A phenylalanine stood out on one strand of General stress protein 13 from Staphylococcus, a greasy ring among mostly polar and charged neighbours. That surface was the site for a 123-residue nanobody.

The target: MNNYKIGQHIKVRVTGIQPYGAFVETPNHTEGLIHISEIMDDYVHNLKKFLSEGQIVKAKILSIDDEGKLNLSLKDNDYFKIMSVRRKNNQY

The starting nanobody: QVQLVESGGGLAKPGGSLRLSCVATGTLKDINAKGWYRQAPGKDRELVAEIFSSGNTYYADSVKGRFTISRDDAKNAVYLQMSDLKSEDTAVYYCNIREFIDSGSGPSVKHYWGQGTRVTVSS

This is the structural model for those sequences.
Amino acid sequence: MNNYKIGQHIKVRVTGIQPYGAFVETPNHTEGLIHISEIMDDYVHNLKKFLSEGQIVKAKILSIDDEGKLNLSLKDNDYFKIMSVRRKNNQY
Amino acid sequence: QVQLVESGGGLAKPGGSLRLSCVATGTLKDINAKGWYRQAPGKDRELVAEIFSSGNTYYADSVKGRFTISRDDAKNAVYLQMSDLKSEDTAVYYCNIREFIDSGSGPSVKHYWGQGTRVTVSS
Repeated sequence: MNNYKIGQHIKVRVTGIQPYGAFVETPNHTEGLIHISEIMDDYVHNLKKFLSEGQIVKAKILSIDDEGKLNLSLKDNDYFKIMSVRRKNNQY
Repeated sequence: QVQLVESGGGLAKPGGSLRLSCVATGTLKDINAKGWYRQAPGKDRELVAEIFSSGNTYYADSVKGRFTISRDDAKNAVYLQMSDLKSEDTAVYYCNIREFIDSGSGPSVKHYWGQGTRVTVSS
């Protein structure tokens, strides 16, 4: 059953890391992607510094495509918000 | 074209061990992960364990410390060593390989499944 809604926050498991984003899977086995621009408000050039395969993260659903795949964001995630603030404060 | 051939299932006693093997034939270009799922009667299929191309592993909580996933890249194989087997481990076990692909809708993954190998744990 695919009852996901845009704006919903869900826990997802990271299942793959590529230069453009992280693949994830929901508890009911729906595929999702977190684009690299959706990790935090600041620049992210290496996703592997922030995410690992098998990791469970809470992400917000931004959209659902025609095949039912989810596009998600970590920008509202408390952990990644804190990391974004720390990176801005440590900029030279 | 791509086939996954599982072996190693069968009957075990509680506390016993089994080793599942899965060998892939055919060509896969961009493998993300290899793993094992299982389905018990009346239950949904669940992930048991997977090993990513990076070498990272994931285990379901129900099997942590008892099962070990491993791979042999030269043989295009993935293994599941099952130890301290319990009756709740009784299920059909399916080999799975996940491949990164580009679909018509952009980046995606594709799953390949084996036929399943039955594991029965009973006294």

Nothing was measured in a lab: the structures and the verdict on each substitution all came from prediction. Numbering ran sequentially along each chain, without an antibody scheme. Substituted residues were always the binder's, and the partners they touched were the target's. Each step was made on, and compared with, the baseline, the best design up to then.

## Step 1: Pro107Asp

Pro107, in CDR3, lay against Tyr20 and Phe23 and hydrogen-bonded to Lys69 through its backbone. The calculation strongly disfavored aspartate. No reliable complex emerged, perhaps because a flexible, charged residue suited those aromatic rings poorly.

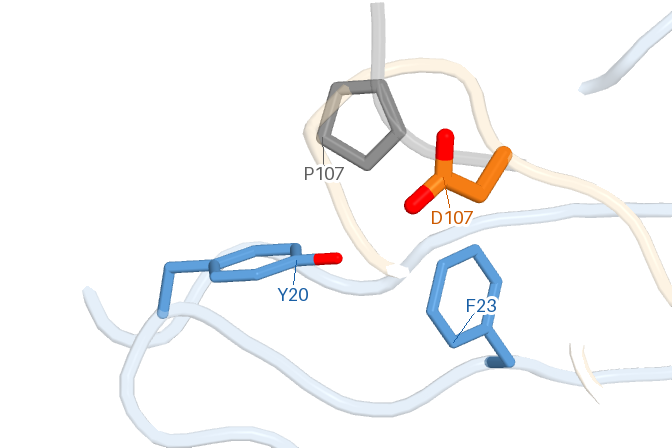
Pro107Asp near Tyr20 and Phe23, with the old side chain gray, the new one orange and target residues blue. Here and below, any dashes link polar atoms that lie close in one sampled model; some don't hold up in repeat predictions, and the text doesn't count them.

## Step 2: Arg98Ile

Arg98, in CDR3, touched Thr15 and hydrogen-bonded to its backbone, despite sitting near the like charge of Arg13. Isoleucine was heavily disfavored. The binding mode became uncertain, suggesting that a long, polar side chain was worth the repulsion.

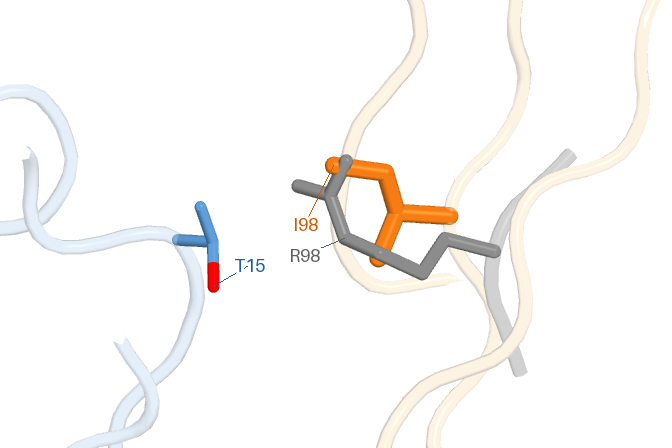
Arg98Ile beside the target's Thr15.

## Step 3: Ser54Tyr

Ser54, in CDR2, made a hydrogen bond to Glu53. Tyrosine was strongly disfavored. The model could not place this variant confidently; the bulky ring probably could not reproduce serine's short-range bond.

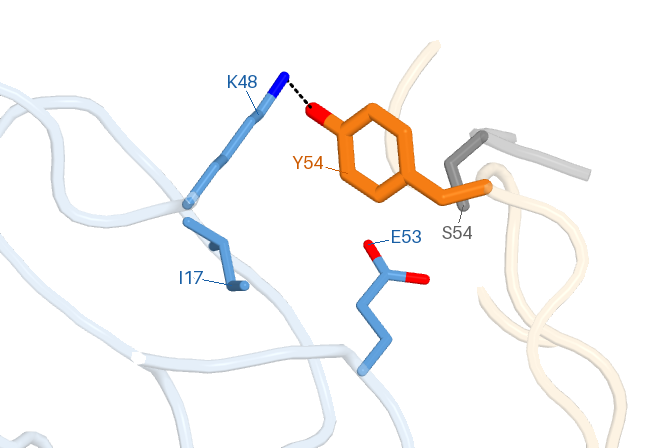
Ser54Tyr with the target's Ile17, Lys48 and Glu53.

## Step 4: Phe52Ala

Phe52, in CDR2, rested on Thr15 and Glu53. The calculation came down hard against alanine. No dependable pose remained, presumably because a methyl group could not cover the same surface.

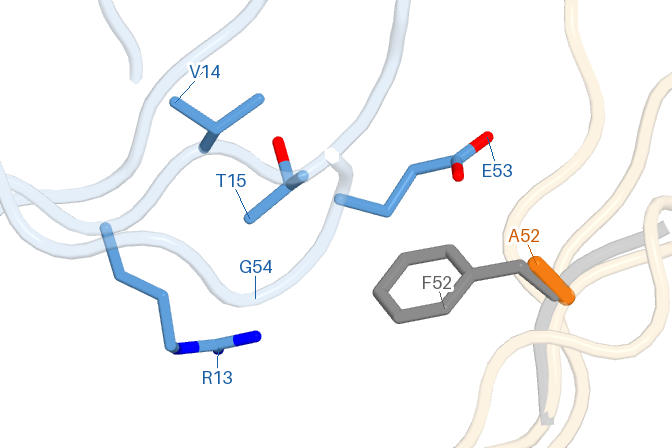
Phe52Ala, laid onto the baseline's pose, near the target's Arg13, Thr15 and Glu53.

## Step 5: Ser105Thr

Ser105, in CDR3, hydrogen-bonded to Glu67. The calculation was indifferent to threonine, and the baseline stayed. Thr105 held no steady contact, while the binder's framework residues Tyr37 and Arg45 reached the target's His29. The Glu67 bond looked dispensable, though these gains may have offset its loss.

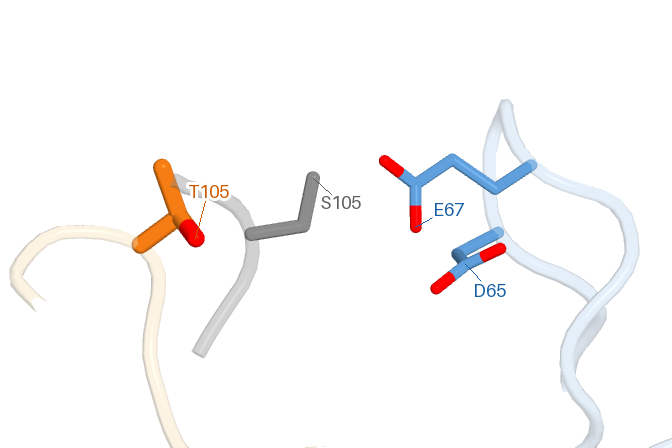
Ser105Thr near the target's Asp65 and Glu67.

## Step 6: Phe100Met

Phe100, in CDR3, covered Gly16, Gln18 and Phe23. Methionine was disfavored. Its pose was uncertain, but a flat ring plausibly fitted over the glycine and against Phe23 better than a flexible chain.

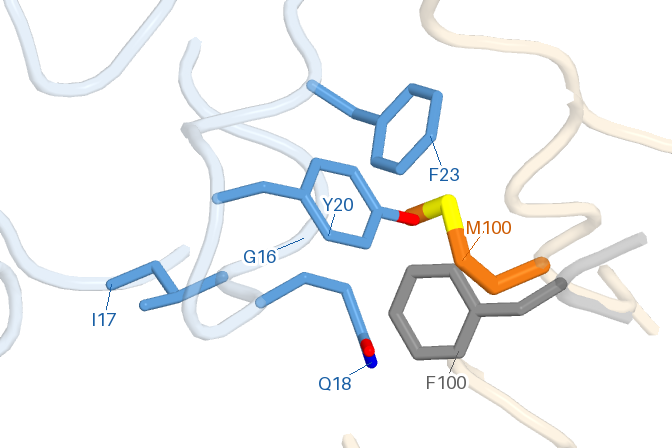
Phe100Met, laid onto the baseline's pose, near the target's Gly16, Gln18 and Phe23.

## Step 7: Val109Asn

Val109, in CDR3, nestled against Phe23 and Glu31. Asparagine was disfavored by a wide margin. No trustworthy arrangement resulted; a small polar amide was probably a poor cover for the target's ring.

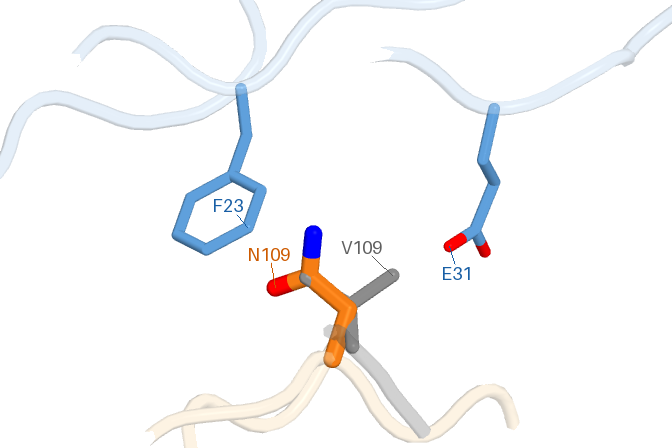
Val109Asn beside the target's Phe23 and Glu31.

## Step 8: Ile31Val

Ile31, in CDR1, had no lasting contact with the target. Valine was favored by the calculation and entered the baseline. It made no steady contact either, and the binder's Ser105 lost its bond to Glu67, so the contacts did not explain the gain.

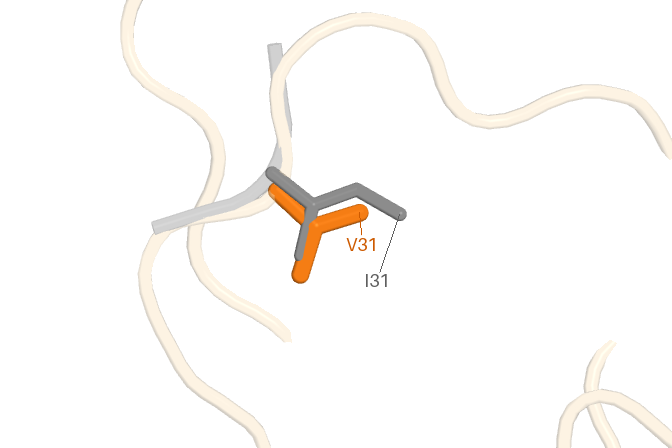
Ile31Val, with no target residue close enough to draw.

## Step 9: Tyr58Leu + Phe100Met

Tyr58, in CDR2, leaned on Arg13, while Phe100 still covered Gly16, Gln18 and Phe23. The pair was strongly disfavored. There was no reliable pose to inspect. Methionine had already fared poorly alone, and removing the ring beside Arg13 may have added to the cost.

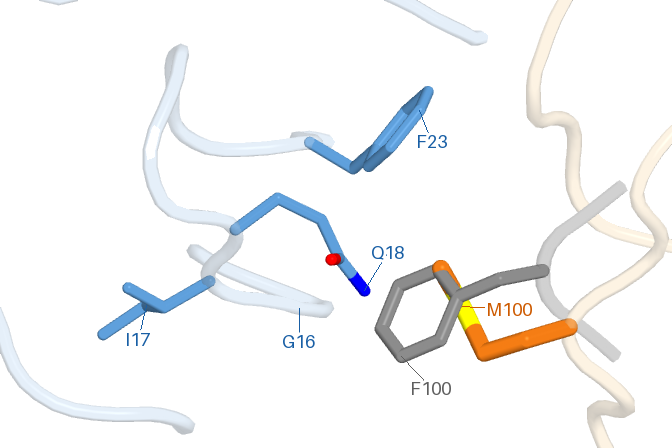
Phe100Met near the target's Gly16, Gln18 and Phe23.

## Step 10: Ser54Gly

Ser54 still offered its hydrogen bond to Glu53. The calculation disfavored glycine, which kept no steady contact. With both a larger and a smaller residue faring worse, a short hydroxyl side chain seemed to be what suited this carboxylate.

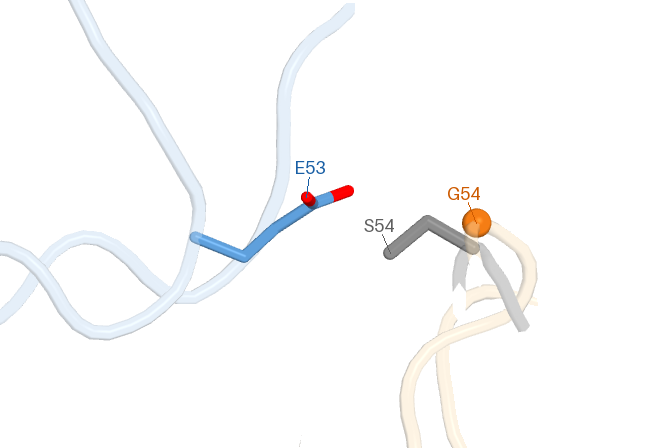
Ser54Gly beside the target's Glu53.

## Step 11: Phe100Ile + Pro107Ser

Phe100 lay across Gly16, Gln18 and Phe23, and Pro107 touched Tyr20. Together the substitutions were heavily disfavored. The complex could not be modelled with confidence. Two rings had left the target's aromatic patch at once, and their shares of the loss could not be separated.

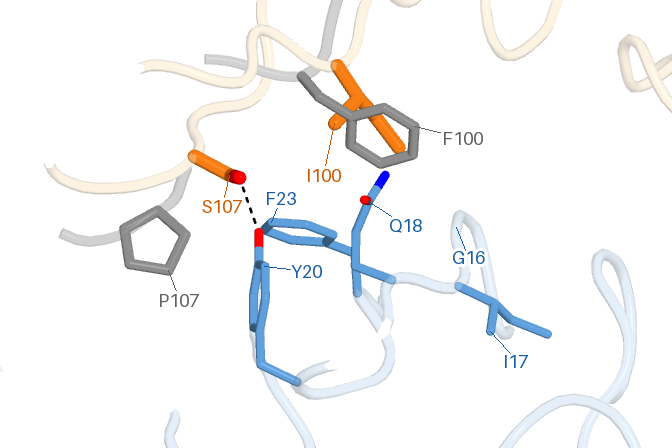
Phe100Ile + Pro107Ser near the target's Gly16, Gln18, Tyr20 and Phe23.

## Step 12: Phe52Tyr

Phe52 sat on Thr15 and Glu53. The calculation favored tyrosine, and it was carried forward. Tyr52 kept both contacts, added Gly54 and hydrogen-bonded to Arg13, so its hydroxyl likely supplied a polar anchor without sacrificing packing.

The surrounding interface shifted too. The binder's Tyr37 bonded to Glu25, its Leu47 met Arg13, and its Ser54 gained a backbone bond to Glu53, while its Asn56, Arg98 and Ser108 each lost a hydrogen bond.

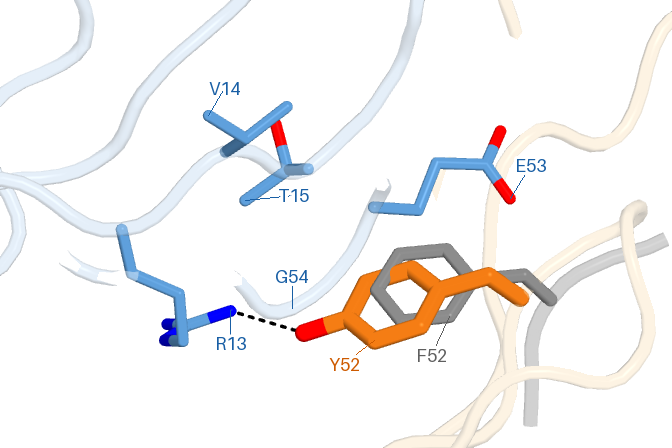
Phe52Tyr among the target's Arg13, Thr15, Glu53 and Gly54.

## Step 13: Asn32Ala + Val109Leu

Asn32, in CDR1, only grazed Thr15 and Gly16, and Val109 touched Phe23. This pair was favored and became the baseline. The new residues kept the same partners, while the binder's Arg98 stopped packing against Glu25. Leucine may have covered Phe23 more fully, but neither substitution was tested alone.

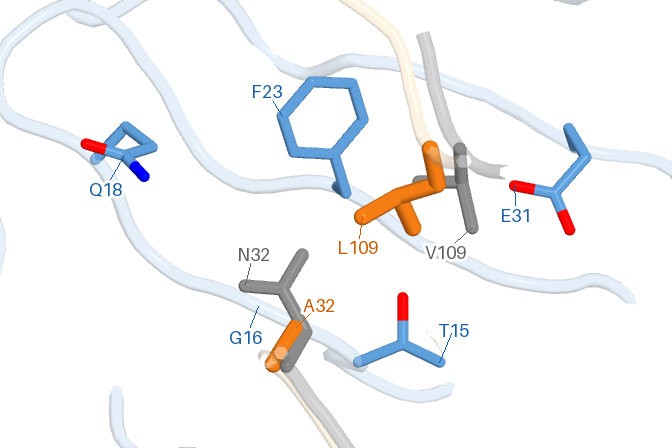
Asn32Ala + Val109Leu near the target's Thr15, Gly16, Phe23 and Glu31.

## Step 14: Ser54Gly + His111Phe

Ser54 held Glu53 through both side chain and backbone; His111, in CDR3, touched and hydrogen-bonded to Glu31. The combination was disfavored. Gly54 kept only the backbone bond, Phe111 kept only the packing, and the binder's Arg98 lost a salt bridge to Glu31. Both glutamates had lost polar partners, a plausible cause, although glycine alone had been costly before.

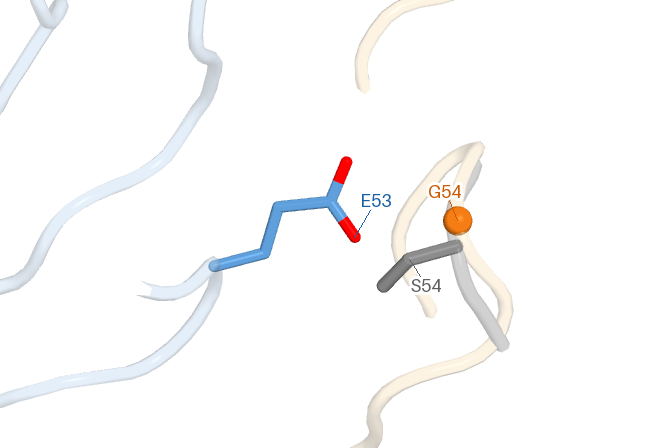
Ser54Gly next to the target's Glu53.

## Step 15: Phe100Lys + Leu109Arg

Phe100 and Leu109 both pressed on Phe23, with Phe100 also spanning Gly16 and Gln18. The calculation strongly disfavored the two positive charges. Lys100 merely brushed Gln18, although Arg109 lay against Phe23 and Glu31 and the binder's Pro107 regained Phe23. Those contacts apparently could not make up for the lost hydrophobic cover.

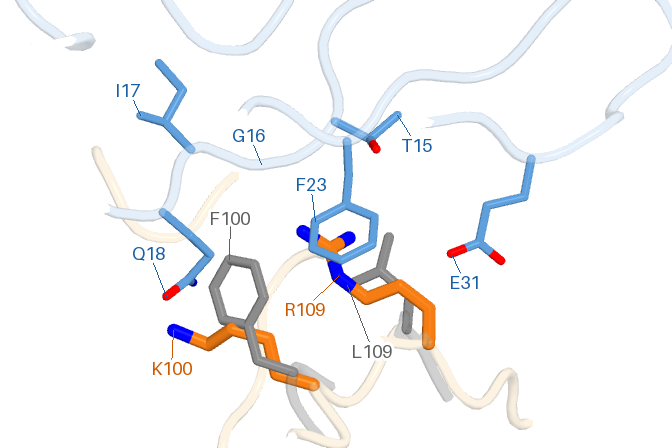
Phe100Lys + Leu109Arg near the target's Gly16, Gln18, Phe23 and Glu31.

## Step 16: Arg98Lys + Phe100Tyr

Arg98 now touched Thr15 and formed salt bridges with Glu25 and Glu31, still close to Arg13. Phe100 retained its three partners. The calculation favored the pair, and both joined the baseline.

Lys98 stayed near Arg13 and kept Thr15 and the Glu25 bridge, but not the Glu31 bridge. Tyr100 preserved the ring's contacts and added a hydrogen bond to the Ile17 backbone. At Glu31, the binder's Leu109 gained packing and a backbone bond as its His111 lost a bond. The new hydroxyl was a plausible contributor, though the credit belonged to the pair.

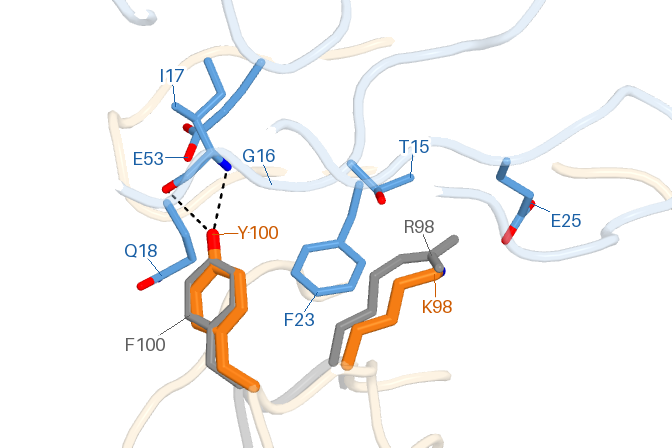
Arg98Lys + Phe100Tyr near the target's Thr15, Ile17, Phe23 and Glu25.

## Step 17: Tyr52Phe

Tyr52 bonded to Arg13 and lay over Thr15, Glu53 and Gly54. Returning to phenylalanine was disfavored. All three packing contacts survived and only the hydrogen bond vanished, good evidence that the hydroxyl itself mattered to the prediction.

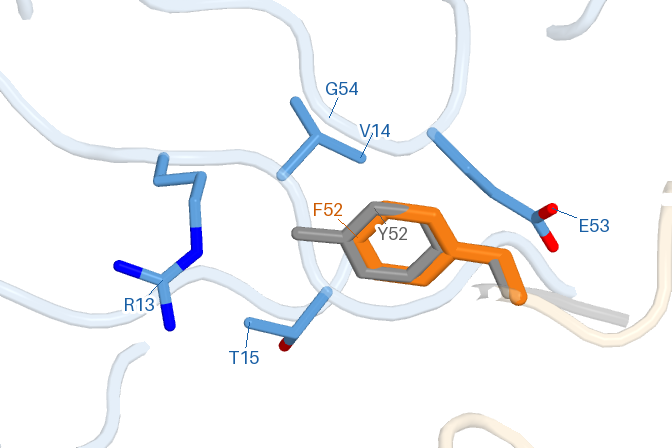
Tyr52Phe among the target's Arg13, Thr15, Glu53 and Gly54.

## Step 18: Glu50Pro + Ser54Ala

Glu50, in CDR2, formed a salt bridge with Arg13, and Ser54 bonded twice to Glu53. The calculation disfavored this variant. Pro50 made no steady contact and Ala54 kept only its backbone bond. The binder's Leu47 and Tyr52 also lost Arg13, and its Tyr58 lost Ile56, though its His111 bonded to Glu31 again. The unravelling around Arg13 probably contributed, alongside the missing serine hydroxyl.

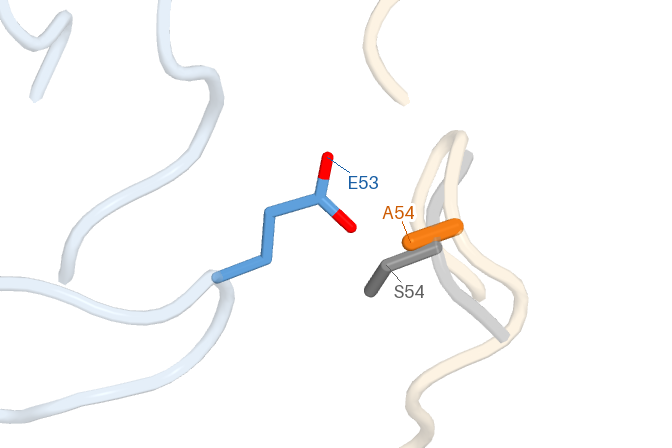
Ser54Ala beside the target's Glu53.

## Step 19: Ser108Leu + Leu109Met

Ser108, in CDR3, hydrogen-bonded to Lys69; Leu109 touched Phe23 and Glu31, with a backbone bond to the latter. The pair was neither favored nor disfavored, leaving the baseline in place. Leu108 just skimmed Phe23, and Met109 kept only its Phe23 contact. Hydrophobic cover of that ring perhaps counted for more than the two lost bonds.

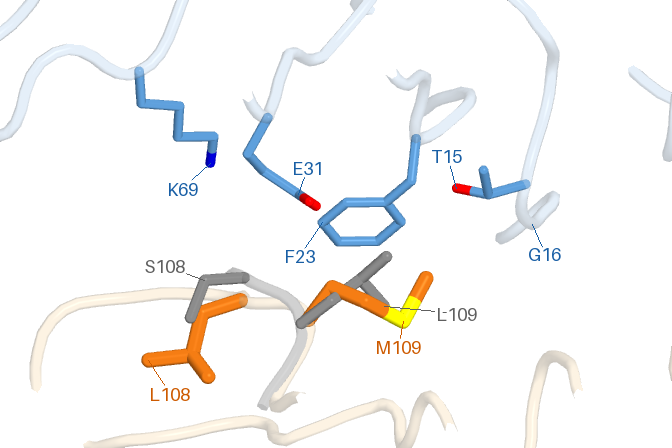
Ser108Leu + Leu109Met near the target's Phe23, Glu31 and Lys69.

## What the target wanted

The best design came from step 16 and carried Ile31Val + Asn32Ala + Phe52Tyr + Arg98Lys + Phe100Tyr + Val109Leu. The calculation strongly favored it over the start and modelled its interface with confidence.

Its sequence: QVQLVESGGGLAKPGGSLRLSCVATGTLKDVAAKGWYRQAPGKDRELVAEIYSSGNTYYADSVKGRFTISRDDAKNAVYLQMSDLKSEDTAVYYCNIKEYIDSGSGPSLKHYWGQGTRVTVSS

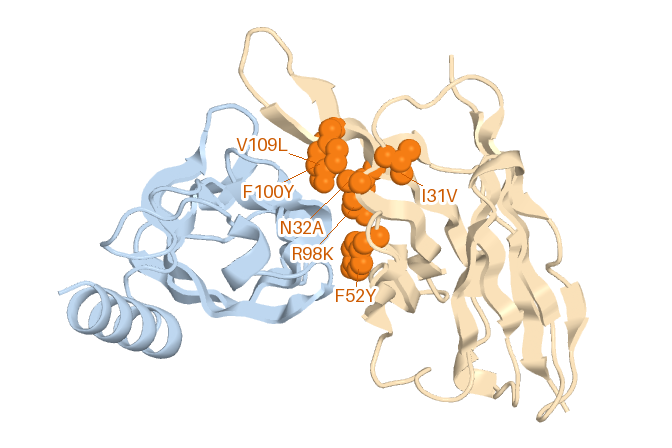
The final complex, with the target pale blue, the binder pale orange and side chains that differ from the start as orange spheres.

Around the target's Phe23 and Tyr20, the predictions favored an aromatic ring at binder position 100, a hydrophobic side chain such as leucine at 109, and proline at 107. Around the target's Arg13 and Glu53, they favored tyrosine at 52 and serine at 54. Glu50 and Tyr58 also looked worth keeping, though each was changed only in a pair. Position 98 suited a long, positive side chain that could reach the target's Thr15 and Glu25.

The predictions argued against removing the rings at 52 or 100, placing aspartate at 107 or asparagine at 109, making 98 hydrophobic, and either enlarging Ser54 to tyrosine or stripping its hydroxyl. Overall, they favored nonpolar cover for the target's aromatic patch and well-placed polar partners for the charges around it.